A binder for this bacterial copper-binding protein must grip a surface built almost entirely from loops. Proline and phenylalanine rings lie among histidines, threonines and acidic side chains, so the chemical problem is to cover the nonpolar groups without leaving their polar neighbours short of partners.

The target sequence is: MGPAAAADAPKAATLTVAIDGTAFQPAMLTVKAGDSVTWVNKDPFPHTVTSAAGGFDSREIAPGKSWKYTAAKKGEFTYVCIFHPTMSATLKVE

The starting design, an 87-residue minibinder, is: SKSFKEYLEEYLKKLKELQEIVKNEGEDNIKPKTIKEIKKVFREMYKILGRKDKNIRRQLKYALKVKDKSQALANIISILEDKLKKQ

The binder meets the site with helices 3 and 4 and the loop between them. Each design is compared with the parent sequence, meaning the best one up to that point. All structures and all shifts in binding come from computation, and none has been checked by experiment.

## Design 1: A63E/I79R/D82N

A63E/I79R/D82N is predicted to give a looser binder than the starting sequence. In the parent, A63 and I79 graze the target's rings (F45, and F83 and H84, respectively), while D82 rests on target P85. The variant cannot be placed reliably. New charges beside aromatic rings may be costly, but the substitutions cannot be judged separately, and none is kept.

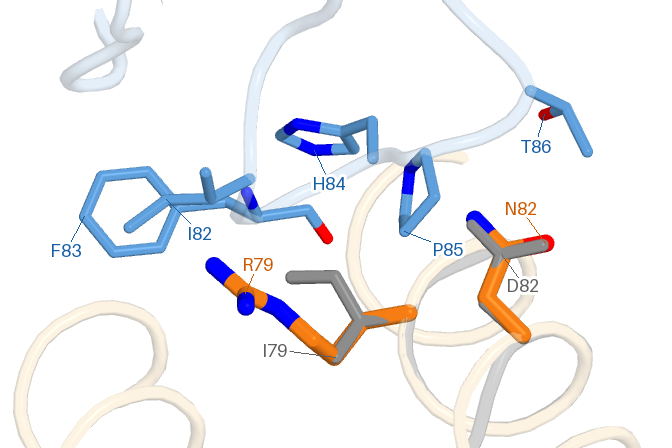
I79R and D82N, overlaid on the parent's pose near target F83, H84 and P85, with old side chains gray, new ones orange and target residues blue. Throughout, dashed lines are the polar contacts of just the one model drawn; the description keeps to bonds found in a majority of the models.

## Design 2: N55H

In silico, N55H should raise affinity for the target. On helix 3, N55 contacts only target F83, whereas histidine also reaches target I82. The larger ring plausibly covers more of this hydrophobic patch, and H55 joins the parent sequence.

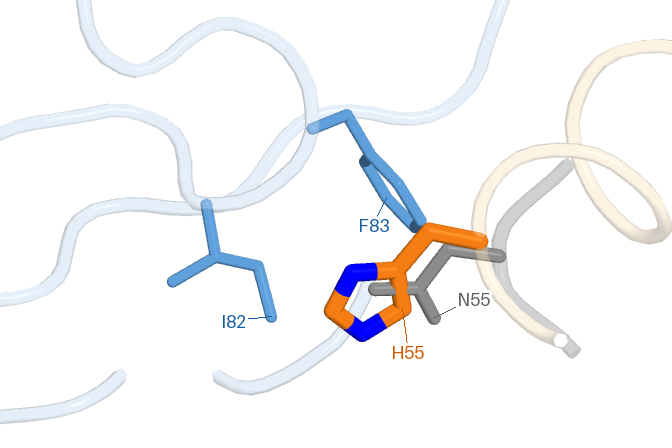
N55H beside target I82 and F83.

## Design 3: R58F/Q59H/D82N

R58F/Q59H/D82N is flagged for a possible large loss of predicted affinity. The parent's R58 forms a salt bridge with target E60, Q59 hydrogen-bonds to the backbone of target P46, and D82 meets target P85. No dependable complex emerges for the variant. Phenylalanine cannot keep the salt bridge, though its share of the loss is unresolved. The parent stands.

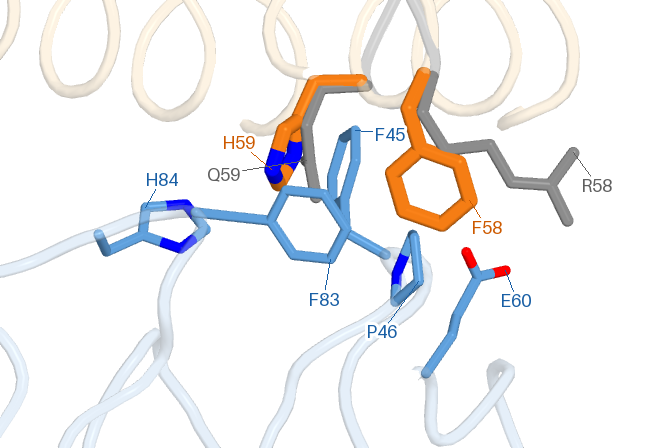
R58F and Q59H, overlaid on the parent's pose near target P46, E60 and F83.

## Design 4: Q71K

Q71K likely makes the modelled binder tighter than its parent, and is carried forward. Both side chains lie against target P44 from helix 4, so the local contacts do not explain the gain. Elsewhere, binder D82 now meets target T86, hydrogen-bonding to its side chain and backbone, while binder R58 loses its packing against target E60 but keeps the salt bridge.

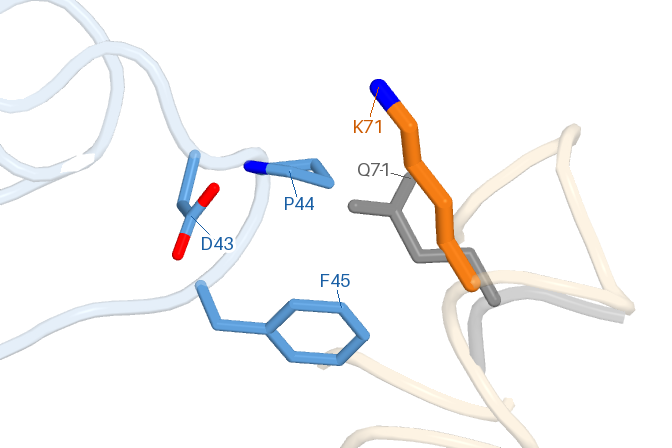
Q71K beside target D43, P44 and F45.

## Design 5: S78L

By computation, S78L should leave affinity about unchanged. Serine on helix 4 only brushes target T22 and H84, and leucine settles against both. However, binder D82 loses its packing and backbone hydrogen bond with target T86, which may offset the new contact. The substitution is not kept.

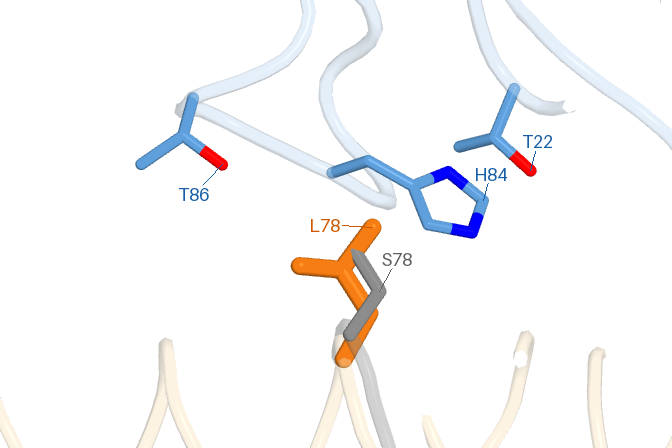
S78L beside target T22, H84 and T86.

## Design 6: Q87M

The prediction marks Q87M as probably neutral for affinity. Neither side chain at the binder's C-terminus makes lasting contact with the target, which is consistent with this indifference. The parent retains Q87.

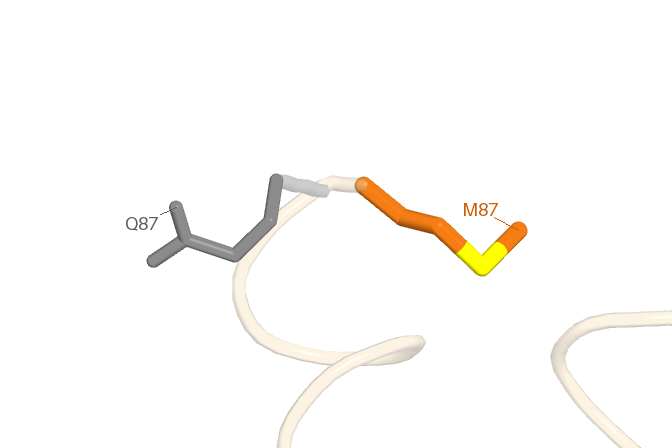
Q87M, with the parent overlaid on the new pose and no target residue near enough to draw.

## Design 7: K71I

K71I is expected to make a much looser binder than the parent. Lysine lies against target P44, whereas the isoleucine variant finds no well-defined placement. Since glutamine also supports a complex, the position may suit a long, flexible side chain with a polar tip better than a branched hydrocarbon. K71 stays.

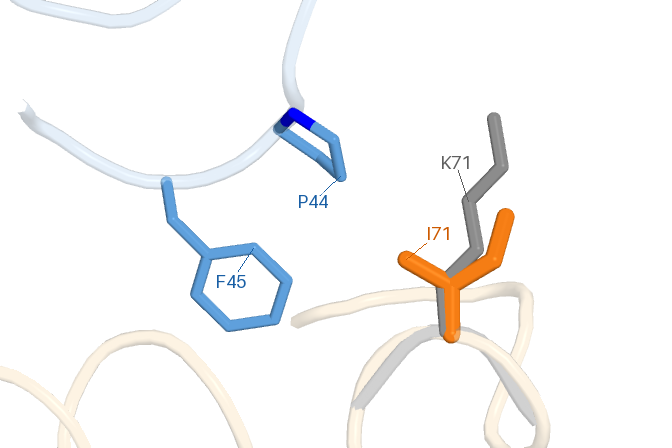
K71I, overlaid on the parent's pose near target P44 and F45.

## Design 8: Q59M/S78Q/I79M

In silico, Q59M/S78Q/I79M should increase affinity. M59 keeps glutamine's contacts with target P46 and F83 but gives up the backbone hydrogen bond. Q78, like serine, only skims the target, now at its T22, T86 and M87. Where I79 sat against target H84, M79 merely grazes that residue and target F83. Binder A63 also comes to rest on target F45. A better nonpolar fit along helix 3 is plausible, but no single substitution can be credited, and all are carried forward.

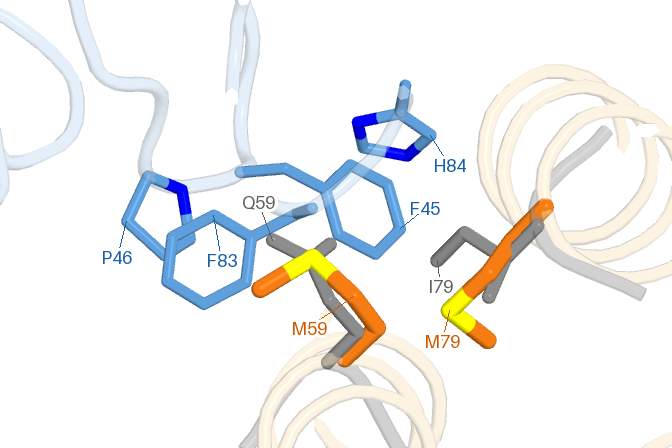
Q59M and I79M beside target F45, P46, F83 and H84.

## Design 9: Q78L

Q78L registers as a possible gain in computed affinity and enters the parent sequence. Leucine replaces glutamine's glancing contacts with close packing against target T22 and H84. The same leucine brings no advantage over serine in design 5, but here binder D82 keeps its hold on target T86. That difference may matter, as may the altered neighbours and the different residue being replaced.

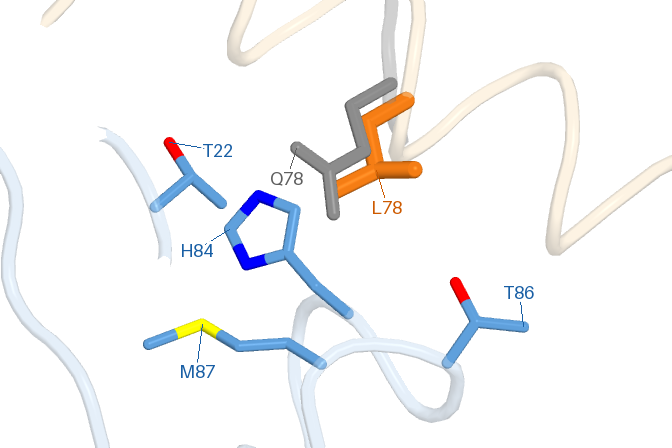
Q78L beside target T22, H84, T86 and M87.

## Design 10: R58G

Relative to the parent, R58G is predicted to loosen binding greatly. Arginine pairs with target E60 and leans on target F83, while glycine makes no sustained contact. Removing both charge and packing probably explains the loss, and glycine may also weaken helix 3. A new contact between binder D82 and target H84 does not compensate, so R58 remains.

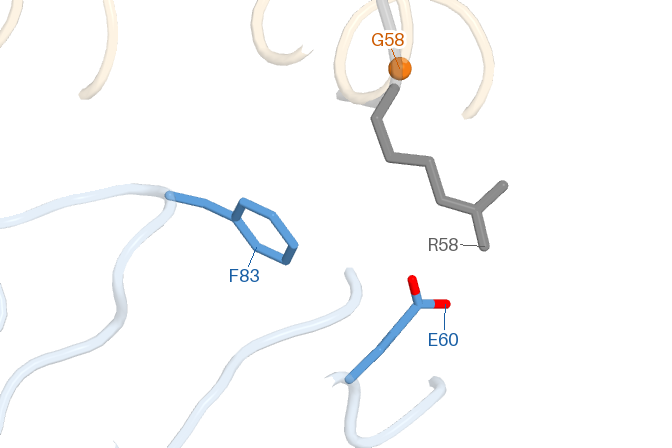
R58G beside target E60 and F83.

## Design 11: Y62L

In the model, Y62L should lower affinity sharply. From helix 3, tyrosine spans target F45, P46 and P63, but leucine fails to reach P63. Binder R58 and M59 also leave target F83, and D82 loses its bond to the target's T86 backbone, although binder M59 and N75 find new partners. The aromatic ring appears to seat the wider interface, and Y62 is retained.

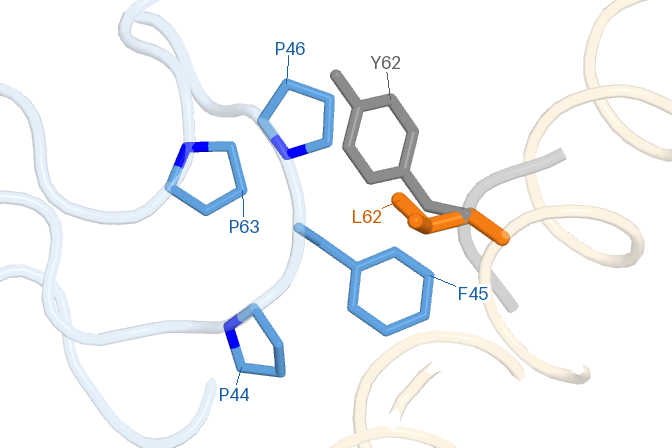
Y62L beside target F45, P46 and P63.

## Design 12: D82V

D82V is flagged for a possible steep fall in predicted affinity. On helix 4, aspartate touches target P85 and T86 and hydrogen-bonds to the threonine's side chain and backbone. Valine's side chain cannot make these bonds, which may be why the variant has no reliable bound arrangement. The parent is unchanged.

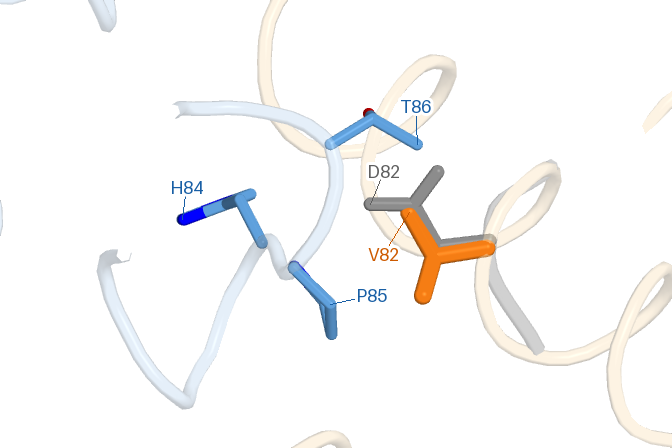
D82V, overlaid on the parent's pose near target H84, P85 and T86.

## Design 13: D82W

D82W likely makes the modelled binder far looser than the parent. Its placement is too uncertain to assign contacts. Tryptophan offers ample surface for target P85, but lacks aspartate's acceptor oxygens for target T86 and may be too bulky. It is set aside.

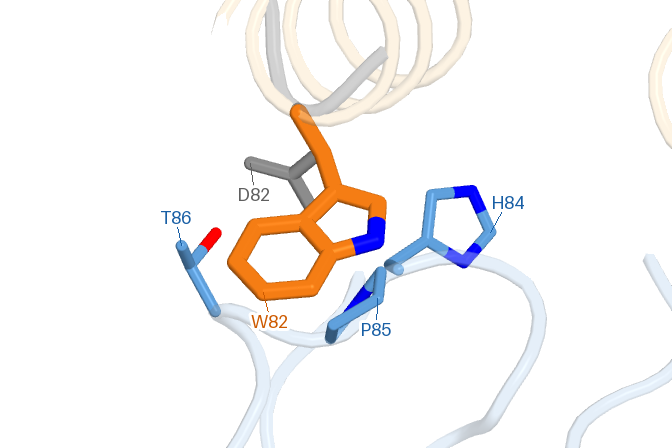
D82W, overlaid on the parent's pose near target H84, P85 and T86.

## Design 14: M59R

In silico, M59R should reduce affinity substantially. Methionine lies against target P46 and F83. Arginine contacts target F45 and F83 and restores the hydrogen bond that glutamine made to the P46 backbone. Meanwhile, binder R58 leaves target F83 and D82 loses its bond to the target's T86 backbone, though binder N75 gains one to target T22. A positive charge among these rings, next to binder R58, may cost more than hydrogen bonding returns. M59 stays.

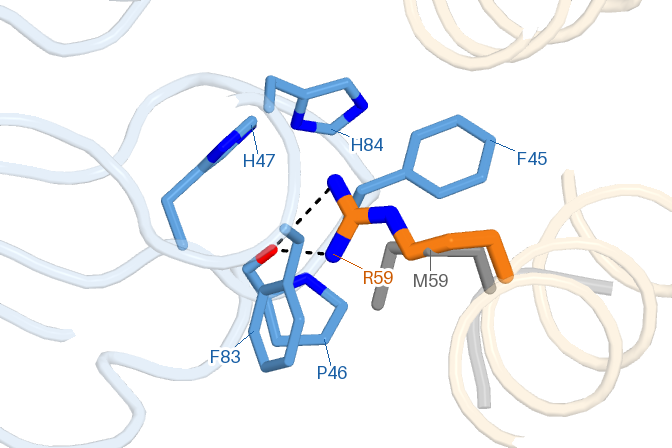
M59R beside target F45, P46 and F83.

## Design 15: D82T

The computation points to a possible large affinity loss for D82T. Threonine still touches target P85 and hydrogen-bonds to target T86, but loses aspartate's packing against T86 and its backbone bond. Design 5 loses those same contacts without a net penalty, so the carboxylate's charge or reach may also matter. The parent keeps D82.

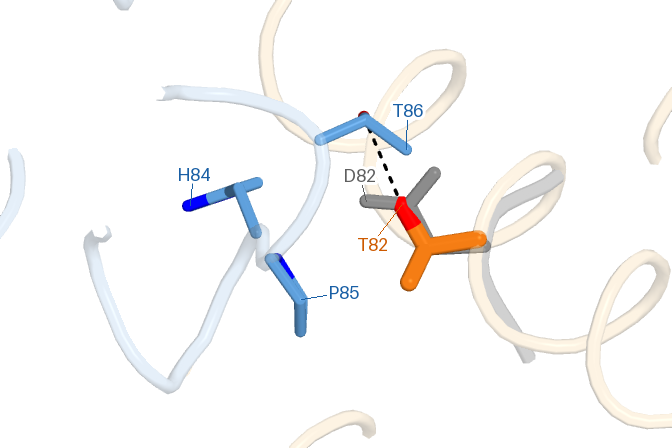
D82T beside target H84, P85 and T86.

## Design 16: A72R/N75Y/M79N

A72R/N75Y/M79N is expected to bind much more loosely than the parent. Along helix 4, A72 brushes target F45, N75 sits against target F45 and H84 and hydrogen-bonds to the histidine, and M79 grazes target F83 and H84. The variant yields no trustworthy complex and is dropped. Larger residues at binder positions 72 and 75 may crowd the site, but the individual effects are unknown.

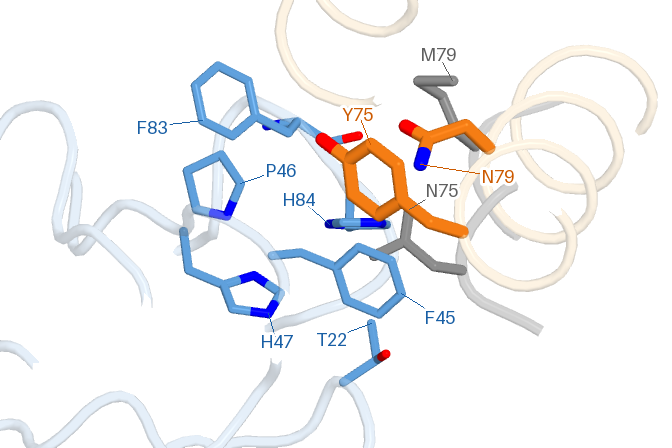
N75Y and M79N, overlaid on the parent's pose near target F45, F83 and H84.

## Design 17: N75I

By computation, N75I should lower affinity greatly. Isoleucine preserves asparagine's contacts with target F45 and H84 but cannot hydrogen-bond to the histidine, which may leave a polar group covered and unpaired. Binder D82 also loses its bond to the target's T86 backbone. Neither a new salt bridge from K71 to target D43 nor contact between M59 and target F45 makes up the difference, and N75 remains.

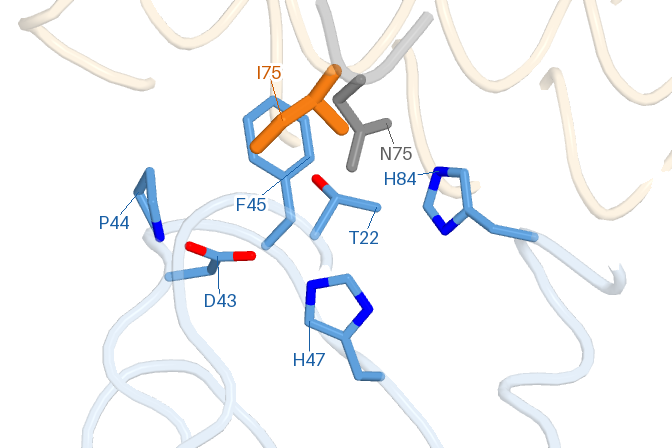
N75I beside target D43, F45 and H84.

## The resulting interface

Design 9 is the best of the series, carrying N55H/Q59M/Q71K/S78L/I79M relative to the start. It is predicted to bind far better than the starting design, with a confidently modelled interface.

Its sequence is: SKSFKEYLEEYLKKLKELQEIVKNEGEDNIKPKTIKEIKKVFREMYKILGRKDKHIRRMLKYALKVKDKSKALANIILMLEDKLKKQ

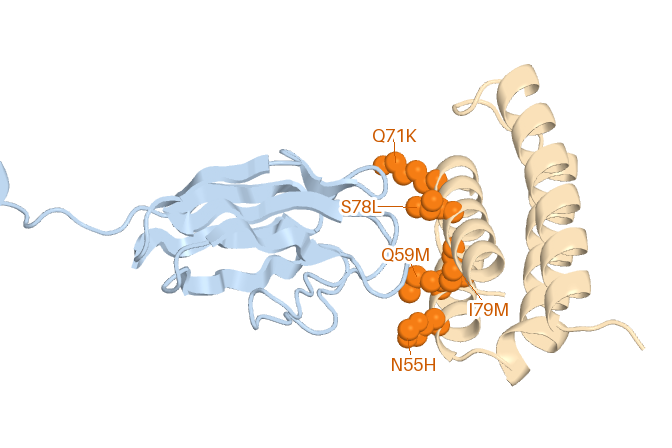
The whole final complex, with the target pale blue, the binder pale orange and side chains that differ from the start as orange spheres.

On helix 3, the predictions favor broad coverage of the target's rings. Binder position 55 suits a histidine across target I82 and F83, and position 62 an aromatic side chain spanning target F45, P46 and P63. Position 58 favors arginine, which pairs with target E60 while touching target F83. An uncharged methionine fits at 59, although its advantage over glutamine is not isolated. Binder A63 and V66 complete the cover of target F45.

On helix 4, the predictions favor specific polar groups: lysine at 71 beside target P44, asparagine at 75 bonded to target H84, and aspartate at 82 bonded to target T86. Leucine at 78 adds packing against target T22 and H84, with a benefit that depends on context. The changes to avoid are hydrophobic replacements at binder positions 71, 75 and 82, even threonine at 82, shortening R58 or Y62, and arginine at 59. In these models, added nonpolar contact helps when the salt bridge to target E60 and the hydrogen bonds to target H84 and T86 are not sacrificed for it.